User: The target is a bacterial DUF2442 domain-containing protein: MEQLLDVITVTTHTNYTLELVFENGERRIFDMKPFFDKKPFTKLFNSPLFFKASVQYGTVVWPGNLDIAPETLWRRSVPA

The starting antibody Fv is: VH: QITLKESGPTLVKPTQTLTLTCTFSGFSLSFPGEEVSWIRQPPGKALEWLASILGRNFYEYNPSLKSRLTVTKDTSKNQVVLTMTNMDPVDTATYYCARPHPPGFAVWGQGTLVTVSS VL: DIQMTQSPSSLSTSVGDRVTITCRASQDILSLLAWYQQKPGKAPKLLIYDASKRASGVASRFSGSGSGTDFTFTISSLQPEDVATYFCQQQEGLQITFGQGTKLEIK

This is the structural model for those sequences.
Amino acid sequence: MEQLLDVITVTTHTNYTLELVFENGERRIFDMKPFFDKKPFTKLFNSPLFFKASVQYGTVVWPGNLDIAPETLWRRSVPA
Amino acid sequence: QITLKESGPTLVKPTQTLTLTCTFSGFSLSFPGEEVSWIRQPPGKALEWLASILGRNFYEYNPSLKSRLTVTKDTSKNQVVLTMTNMDPVDTATYYCARPHPPGFAVWGQGTLVTVSS
Amino acid sequence: DIQMTQSPSSLSTSVGDRVTITCRASQDILSLLAWYQQKPGKAPKLLIYDASKRASGVASRFSGSGSGTDFTFTISSLQPEDVATYFCQQQEGLQITFGQGTKLEIK
Repeated sequence: MEQLLDVITVTTHTNYTLELVFENGERRIFDMKPFFDKKPFTKLFNSPLFFKASVQYGTVVWPGNLDIAPETLWRRSVPA
Repeated sequence: QITLKESGPTLVKPTQTLTLTCTFSGFSLSFPGEEVSWIRQPPGKALEWLASILGRNFYEYNPSLKSRLTVTKDTSKNQVVLTMTNMDPVDTATYYCARPHPPGFAVWGQGTLVTVSS
Repeated sequence: DIQMTQSPSSLSTSVGDRVTITCRASQDILSLLAWYQQKPGKAPKLLIYDASKRASGVASRFSGSGSGTDFTFTISSLQPEDVATYFCQQQEGLQITFGQGTKLEIK
């Protein structure tokens, strides 16, 4: 079965992780901390903007057109 | 079905700049961004990652080659372009564009051999 | 970056034999490791992801295990079509690194 897995839901946590549910029902945890010293994601650290993550077009998007590819979200996440 | 195809010169002289294009079929490079990587393999040697697009505005480069590499995206042509400056004979390799694809499928182009010689 | 050390570098064995290849990561990568098969003149093909999950359409004789820093790839019963180079890739980092490869041949 060859298909791109869309993100259906995202929940942000105060320890800077994302809880993701993909369209196949899998729940996975994604660590955002390695992104915070890399542009354009530096603006999310110590900011209420981090908690404004939402799902758009099958992936996670923050205000300011910040996103991470759904494949990156999948391959770097671990089962919850 | 997503497919990728590399195109560009097969012979480059030392010091010249290499420009390679990866063309996508069956998928759009529009919003949101897709993960795309450039990877090379010298004849008989291991794979070496060059660069990746990890989001619309997020790129990563191999630190040892970063000063020589630029990746750009042309969404109107559904293409990703790799530029590598100051080519040297040690850069002779097959160059691939590729993407990891959930759940863990990798889609690779066929690869293009670039020979750097006088 | 995360270094991947793979062994053995080459292996020659018989049809029907069990094949074992290992990768070691320089730091904890949890279960975030993939295994690829590459035949001469071809692009790599993904076999295993998340250390132990088989990609779609991949024969059941291929399997993987491990977590943390030590990972194992196994072919339970070698077939003639399995002659190839096999290598691992860590999925954890933003910078991608590969094992150096294991060339598998049938004697």

Where do they meet?

Advisor: Every structure and verdict here reflects a computed view of the interface, with no experiment behind it. Numbering is sequential along each chain; antibody residues are marked heavy or light, and unmarked residues are the target's.

The site centres on a helix bearing E71, T72, W74, R75 and R76, met chiefly by CDR-H1, CDR-H3 and CDR-L3. CDR-H2 covers N65, D67 and A69, plus a patch formed by F35, K38, P40 and F41. Y57 and V78 lie in flanking loops.

User: What does heavy E35Q do?

Advisor: Predicted affinity holds level, so the starting design remains the incumbent. In CDR-H1, the glutamate hydrogen-bonds to T72 and forms a salt bridge with R75. Glutamine, in a shifted pose, instead touches A69 and hydrogen-bonds to E71, which may offset the lost charge pair.

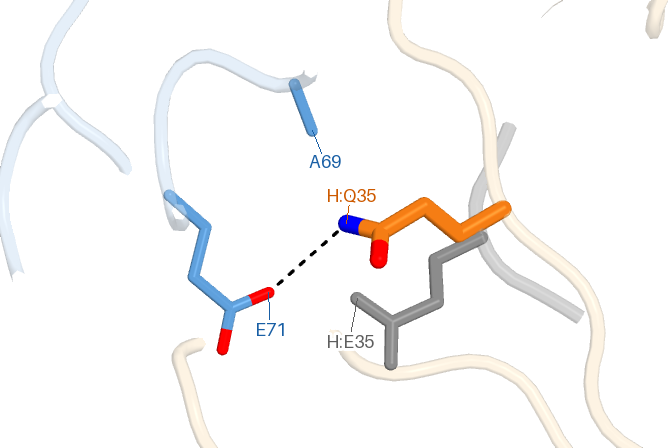
Heavy E35Q near A69 and E71, with the old binder laid onto the new pose, the old side chain gray, the new one orange and target residues blue. Here and below, any dashes link polar atoms that lie close in one sampled model; some don't hold up in repeat predictions, and the text doesn't count them.

User: And heavy G55R?

Advisor: This mutant comes out far behind in the prediction. The CDR-H2 glycine only grazes D67, I68 and A69. Arginine yields no reliable pose, so a lack of room there is plausible but remains an inference.

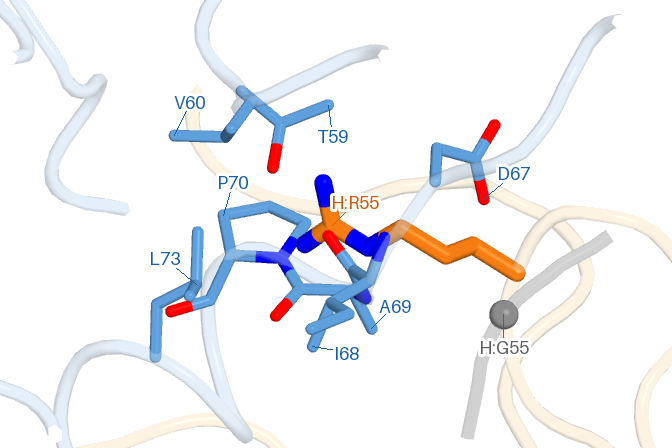
Heavy G55R laid onto the earlier pose, near D67, I68 and A69.

User: How about heavy F58G?

Advisor: It is predicted to destabilize the complex severely. This CDR-H2 ring rests against F35, K38, P40 and F41. Glycine presumably leaves that largely hydrophobic patch uncovered, and the antibody can no longer be placed with confidence.

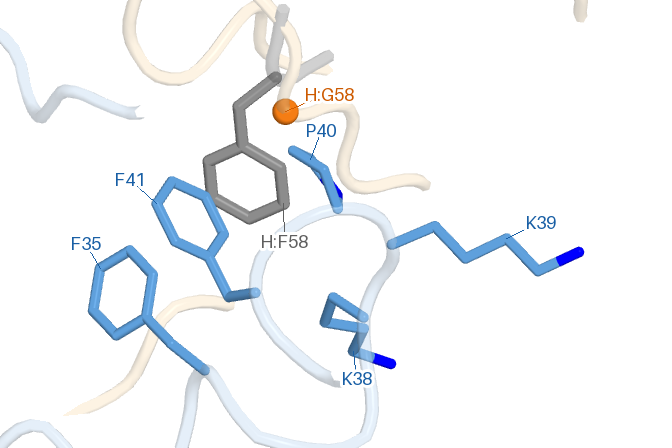
Heavy F58G beside F35, K38, P40 and F41.

User: What happens with heavy P100F?

Advisor: The mutation is predicted to be tolerated, without displacing the incumbent. In CDR-H3, proline lies against E71 and R75, whereas phenylalanine meets W74 and R75. Heavy L54 and light L94 gain packing while heavy F58 loses P40, suggesting an even trade.

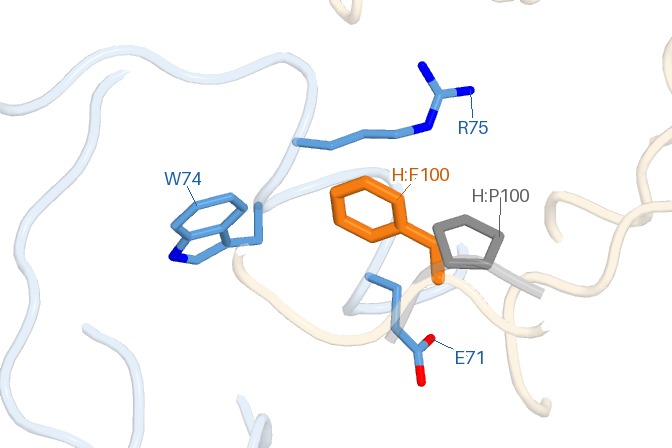
Heavy P100F with E71, W74 and R75.

User: And next door, heavy H101T?

Advisor: The modelled interface is about as good as before, and the incumbent stays. Histidine lies along Q3 and L4, hydrogen-bonding to their backbone; threonine merely brushes R75. That hold on the target's N-terminus appears dispensable.

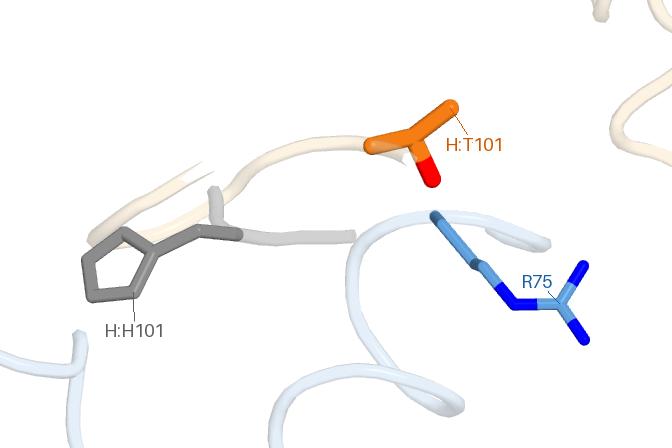
Heavy H101T near R75, with the old binder laid onto the new pose.

User: What of heavy E60W?

Advisor: Predicted affinity falls sharply. The CDR-H2 glutamate sits against K38 and forms a salt bridge with it, while tryptophan gives no dependable pose. Lost charge, added bulk or both could be responsible.

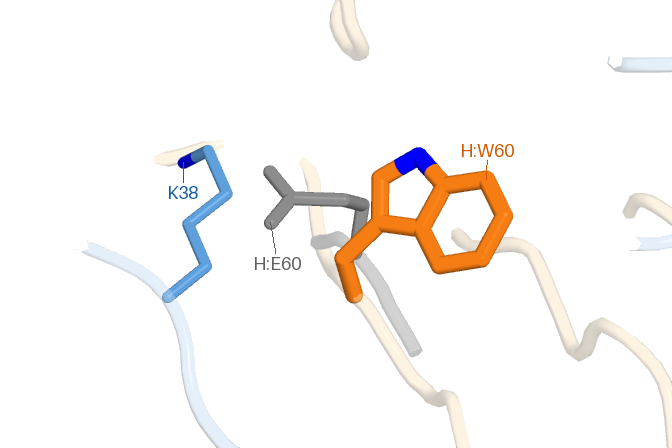
Heavy E60W laid onto the earlier pose, beside K38.

User: How does heavy R56L fare?

Advisor: It draws level in the prediction and is not kept. Leucine gives up this CDR-H2 arginine's salt bridge to D67 and its packing against N65 and D67. Its backbone still hydrogen-bonds to D67, which may be the more useful interaction.

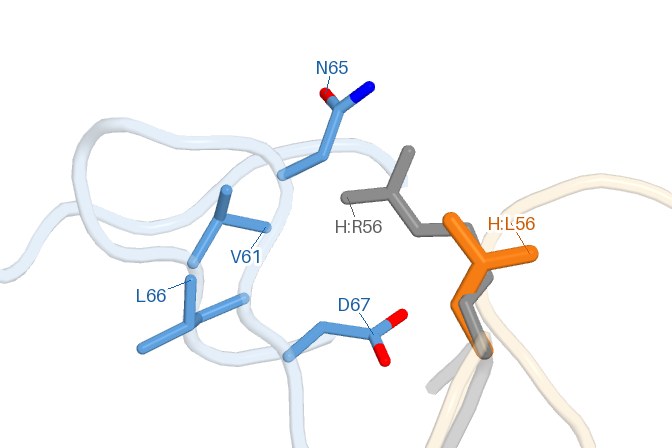
Heavy R56L with V61, N65, L66 and D67.

User: What about light E92W?

Advisor: The modelled interface improves, and this mutant becomes the incumbent. The CDR-L3 position keeps its backbone hydrogen bond to R76 but exchanges a salt bridge for packing against that arginine. A broad indole ring can suit arginine's flat guanidinium and aliphatic stem. Elsewhere, heavy F58 reaches I68 and heavy E34 no longer sits near the like-charged E71, which may also help.

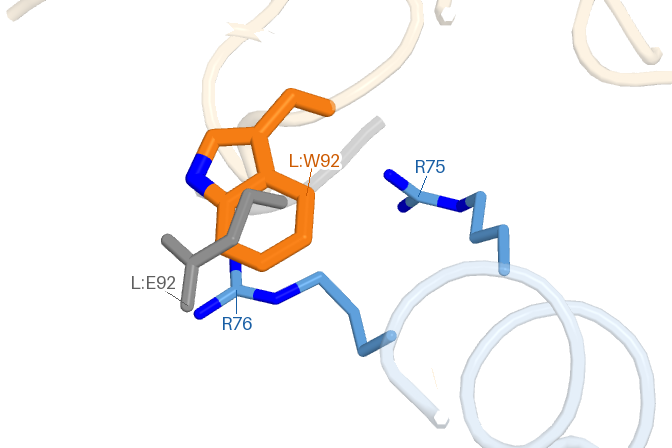
Light E92W beside R75 and R76.

User: On that background, what does heavy P32N do?

Advisor: Predicted affinity rises, and the mutation is carried forward. In CDR-H1, proline touches Y57 and T59; asparagine retains only Y57. The pose shifts, adding packing of heavy E35 on R75, heavy E60 on K38 and heavy P100 on E71, though other contacts go, including light W92's packing on R76. Removing proline's backbone constraint may let the loop settle more favorably.

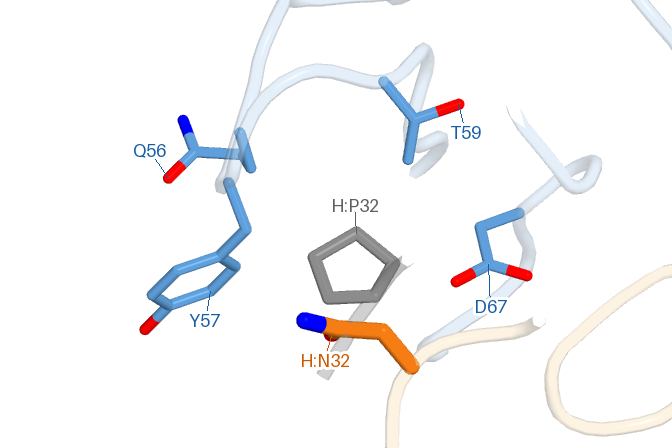
Heavy P32N with Q56, Y57, T59 and D67.

User: And light L32P?

Advisor: The prediction hardly moves, so leucine stays. This CDR-L1 residue leans on R76 and V78, whereas proline scarcely reaches R75. Light L30 also loses V78, but light W92 regains its packing on R76, perhaps compensating.

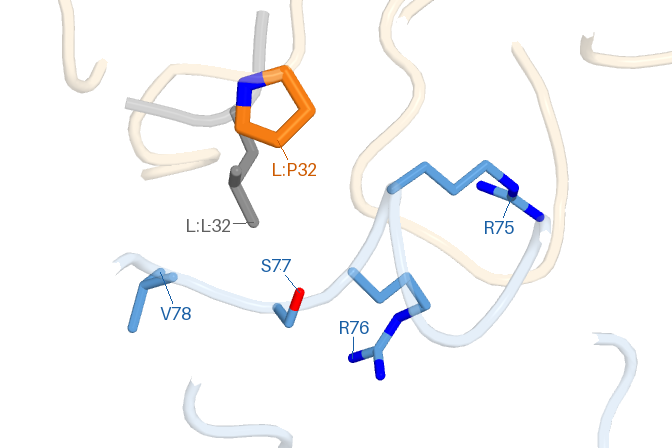
Light L32P near R75, R76, S77 and V78.

User: What comes of heavy N57T?

Advisor: It is predicted to be neutral, leaving the incumbent in place. The CDR-H2 asparagine hydrogen-bonds to the backbone of N65, while threonine only skims P40 and N65. That bond seems to contribute little.

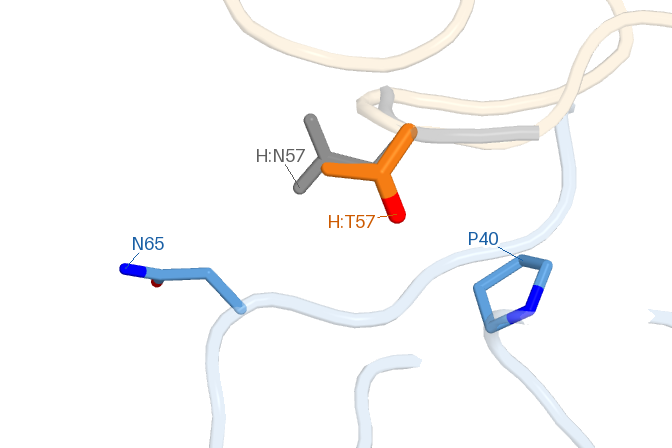
Heavy N57T with P40 and N65.

User: How about light G93E?

Advisor: The modelled interface deteriorates badly. Glycine in CDR-L3 makes a backbone hydrogen bond to R75, which glutamate reduces to a glancing touch. Heavy R56 and heavy E60 also lose packing, and a new salt bridge from light K53 to E26 does not rescue it. Glycine may permit a backbone shape that glutamate disfavors.

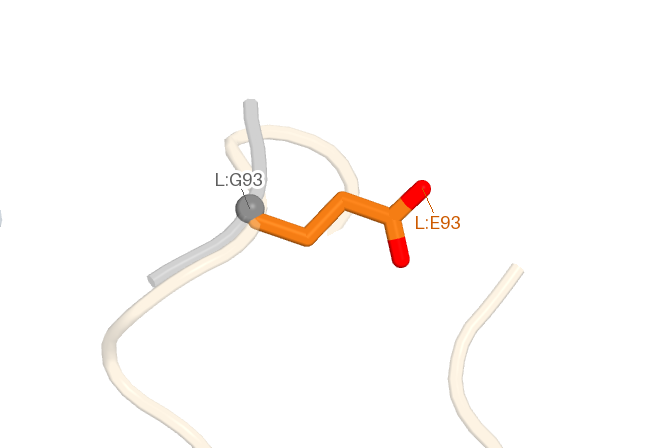
Light G93E, with no target residue close enough to be drawn.

User: What does light L30F do?

Advisor: It comes out ahead in the prediction and takes over as incumbent. Both side chains rest on V78 from CDR-L1, and nearby light L32 now also meets S77. The larger ring may cover the valine better, though the contacts change too little to say.

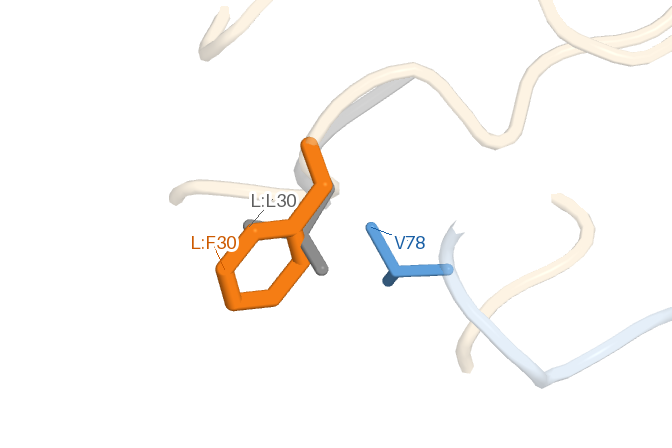
Light L30F beside V78.

User: And heavy E35R?

Advisor: That is predicted to be highly damaging. In the incumbent, the glutamate hydrogen-bonds to E71 through its backbone, bonds to T72 and pairs with R75. Arginine instead lies against A69 and P70, the pose shifts, and its CDR-H1 neighbors lose contacts with Y57 and D67. Since glutamine is tolerated in the starting design, extra length or positive charge near R75 is a likelier cause than the missing salt bridge alone.

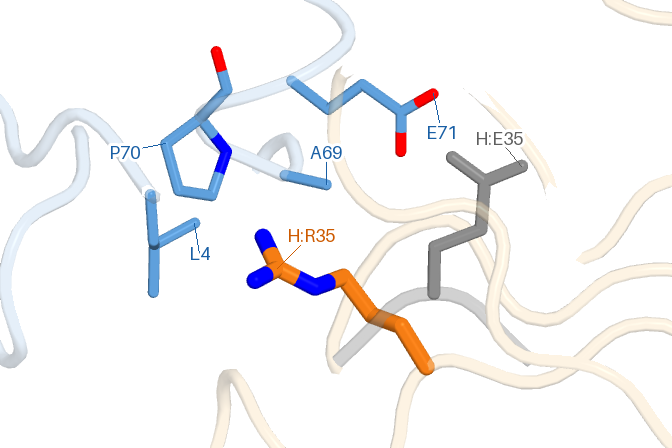
Heavy E35R near L4, A69, P70 and E71, with the old binder laid onto the new pose.

User: What about light Q91V?

Advisor: Predicted affinity falls, so glutamine stays. Both residues hydrogen-bond to R75 through the CDR-L3 backbone, but only glutamine adds a side-chain bond to R75's backbone. Losing it, along with light L32's contact with S77, probably explains the drop.

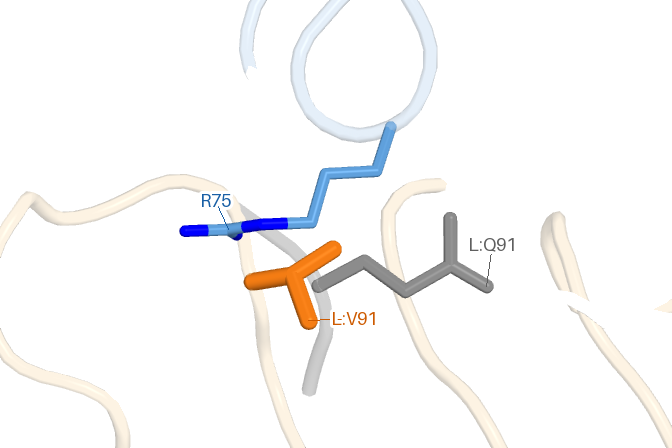
Light Q91V beside R75.

User: Which design is best overall?

Advisor: The one combining heavy P32N with light L30F/E92W, which comes out far ahead of the start in the prediction: VH: QITLKESGPTLVKPTQTLTLTCTFSGFSLSFNGEEVSWIRQPPGKALEWLASILGRNFYEYNPSLKSRLTVTKDTSKNQVVLTMTNMDPVDTATYYCARPHPPGFAVWGQGTLVTVSS VL: DIQMTQSPSSLSTSVGDRVTITCRASQDIFSLLAWYQQKPGKAPKLLIYDASKRASGVASRFSGSGSGTDFTFTISSLQPEDVATYFCQQQWGLQITFGQGTKLEIK

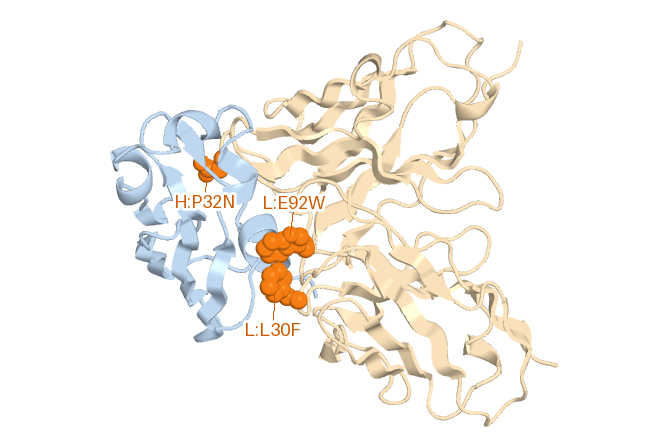
The whole final complex, with the target pale blue, the antibody pale orange and side chains that differ from the start as orange spheres.

User: What does this target want from a binder?

Advisor: The predictions favor an aromatic ring at heavy 58 against the F35 and F41 patch, with glutamate at heavy 60 beside K38. Around R75, they favor glutamate or glutamine at heavy 35, a hydrogen-bonding glutamine at light 91 and glycine at light 93. Tryptophan at light 92 suits R76, phenylalanine at light 30 suits V78, and asparagine is preferred to proline at heavy 32, by Y57.

Heavy 56, 57, 100 and 101 and light 32 look more permissive, each on the evidence of a single mutation. The predictions argue against stripping the ring from heavy 58, putting large or charged residues in place of heavy G55 or light G93, and using arginine at heavy 35, tryptophan at heavy 60 or valine at light 91.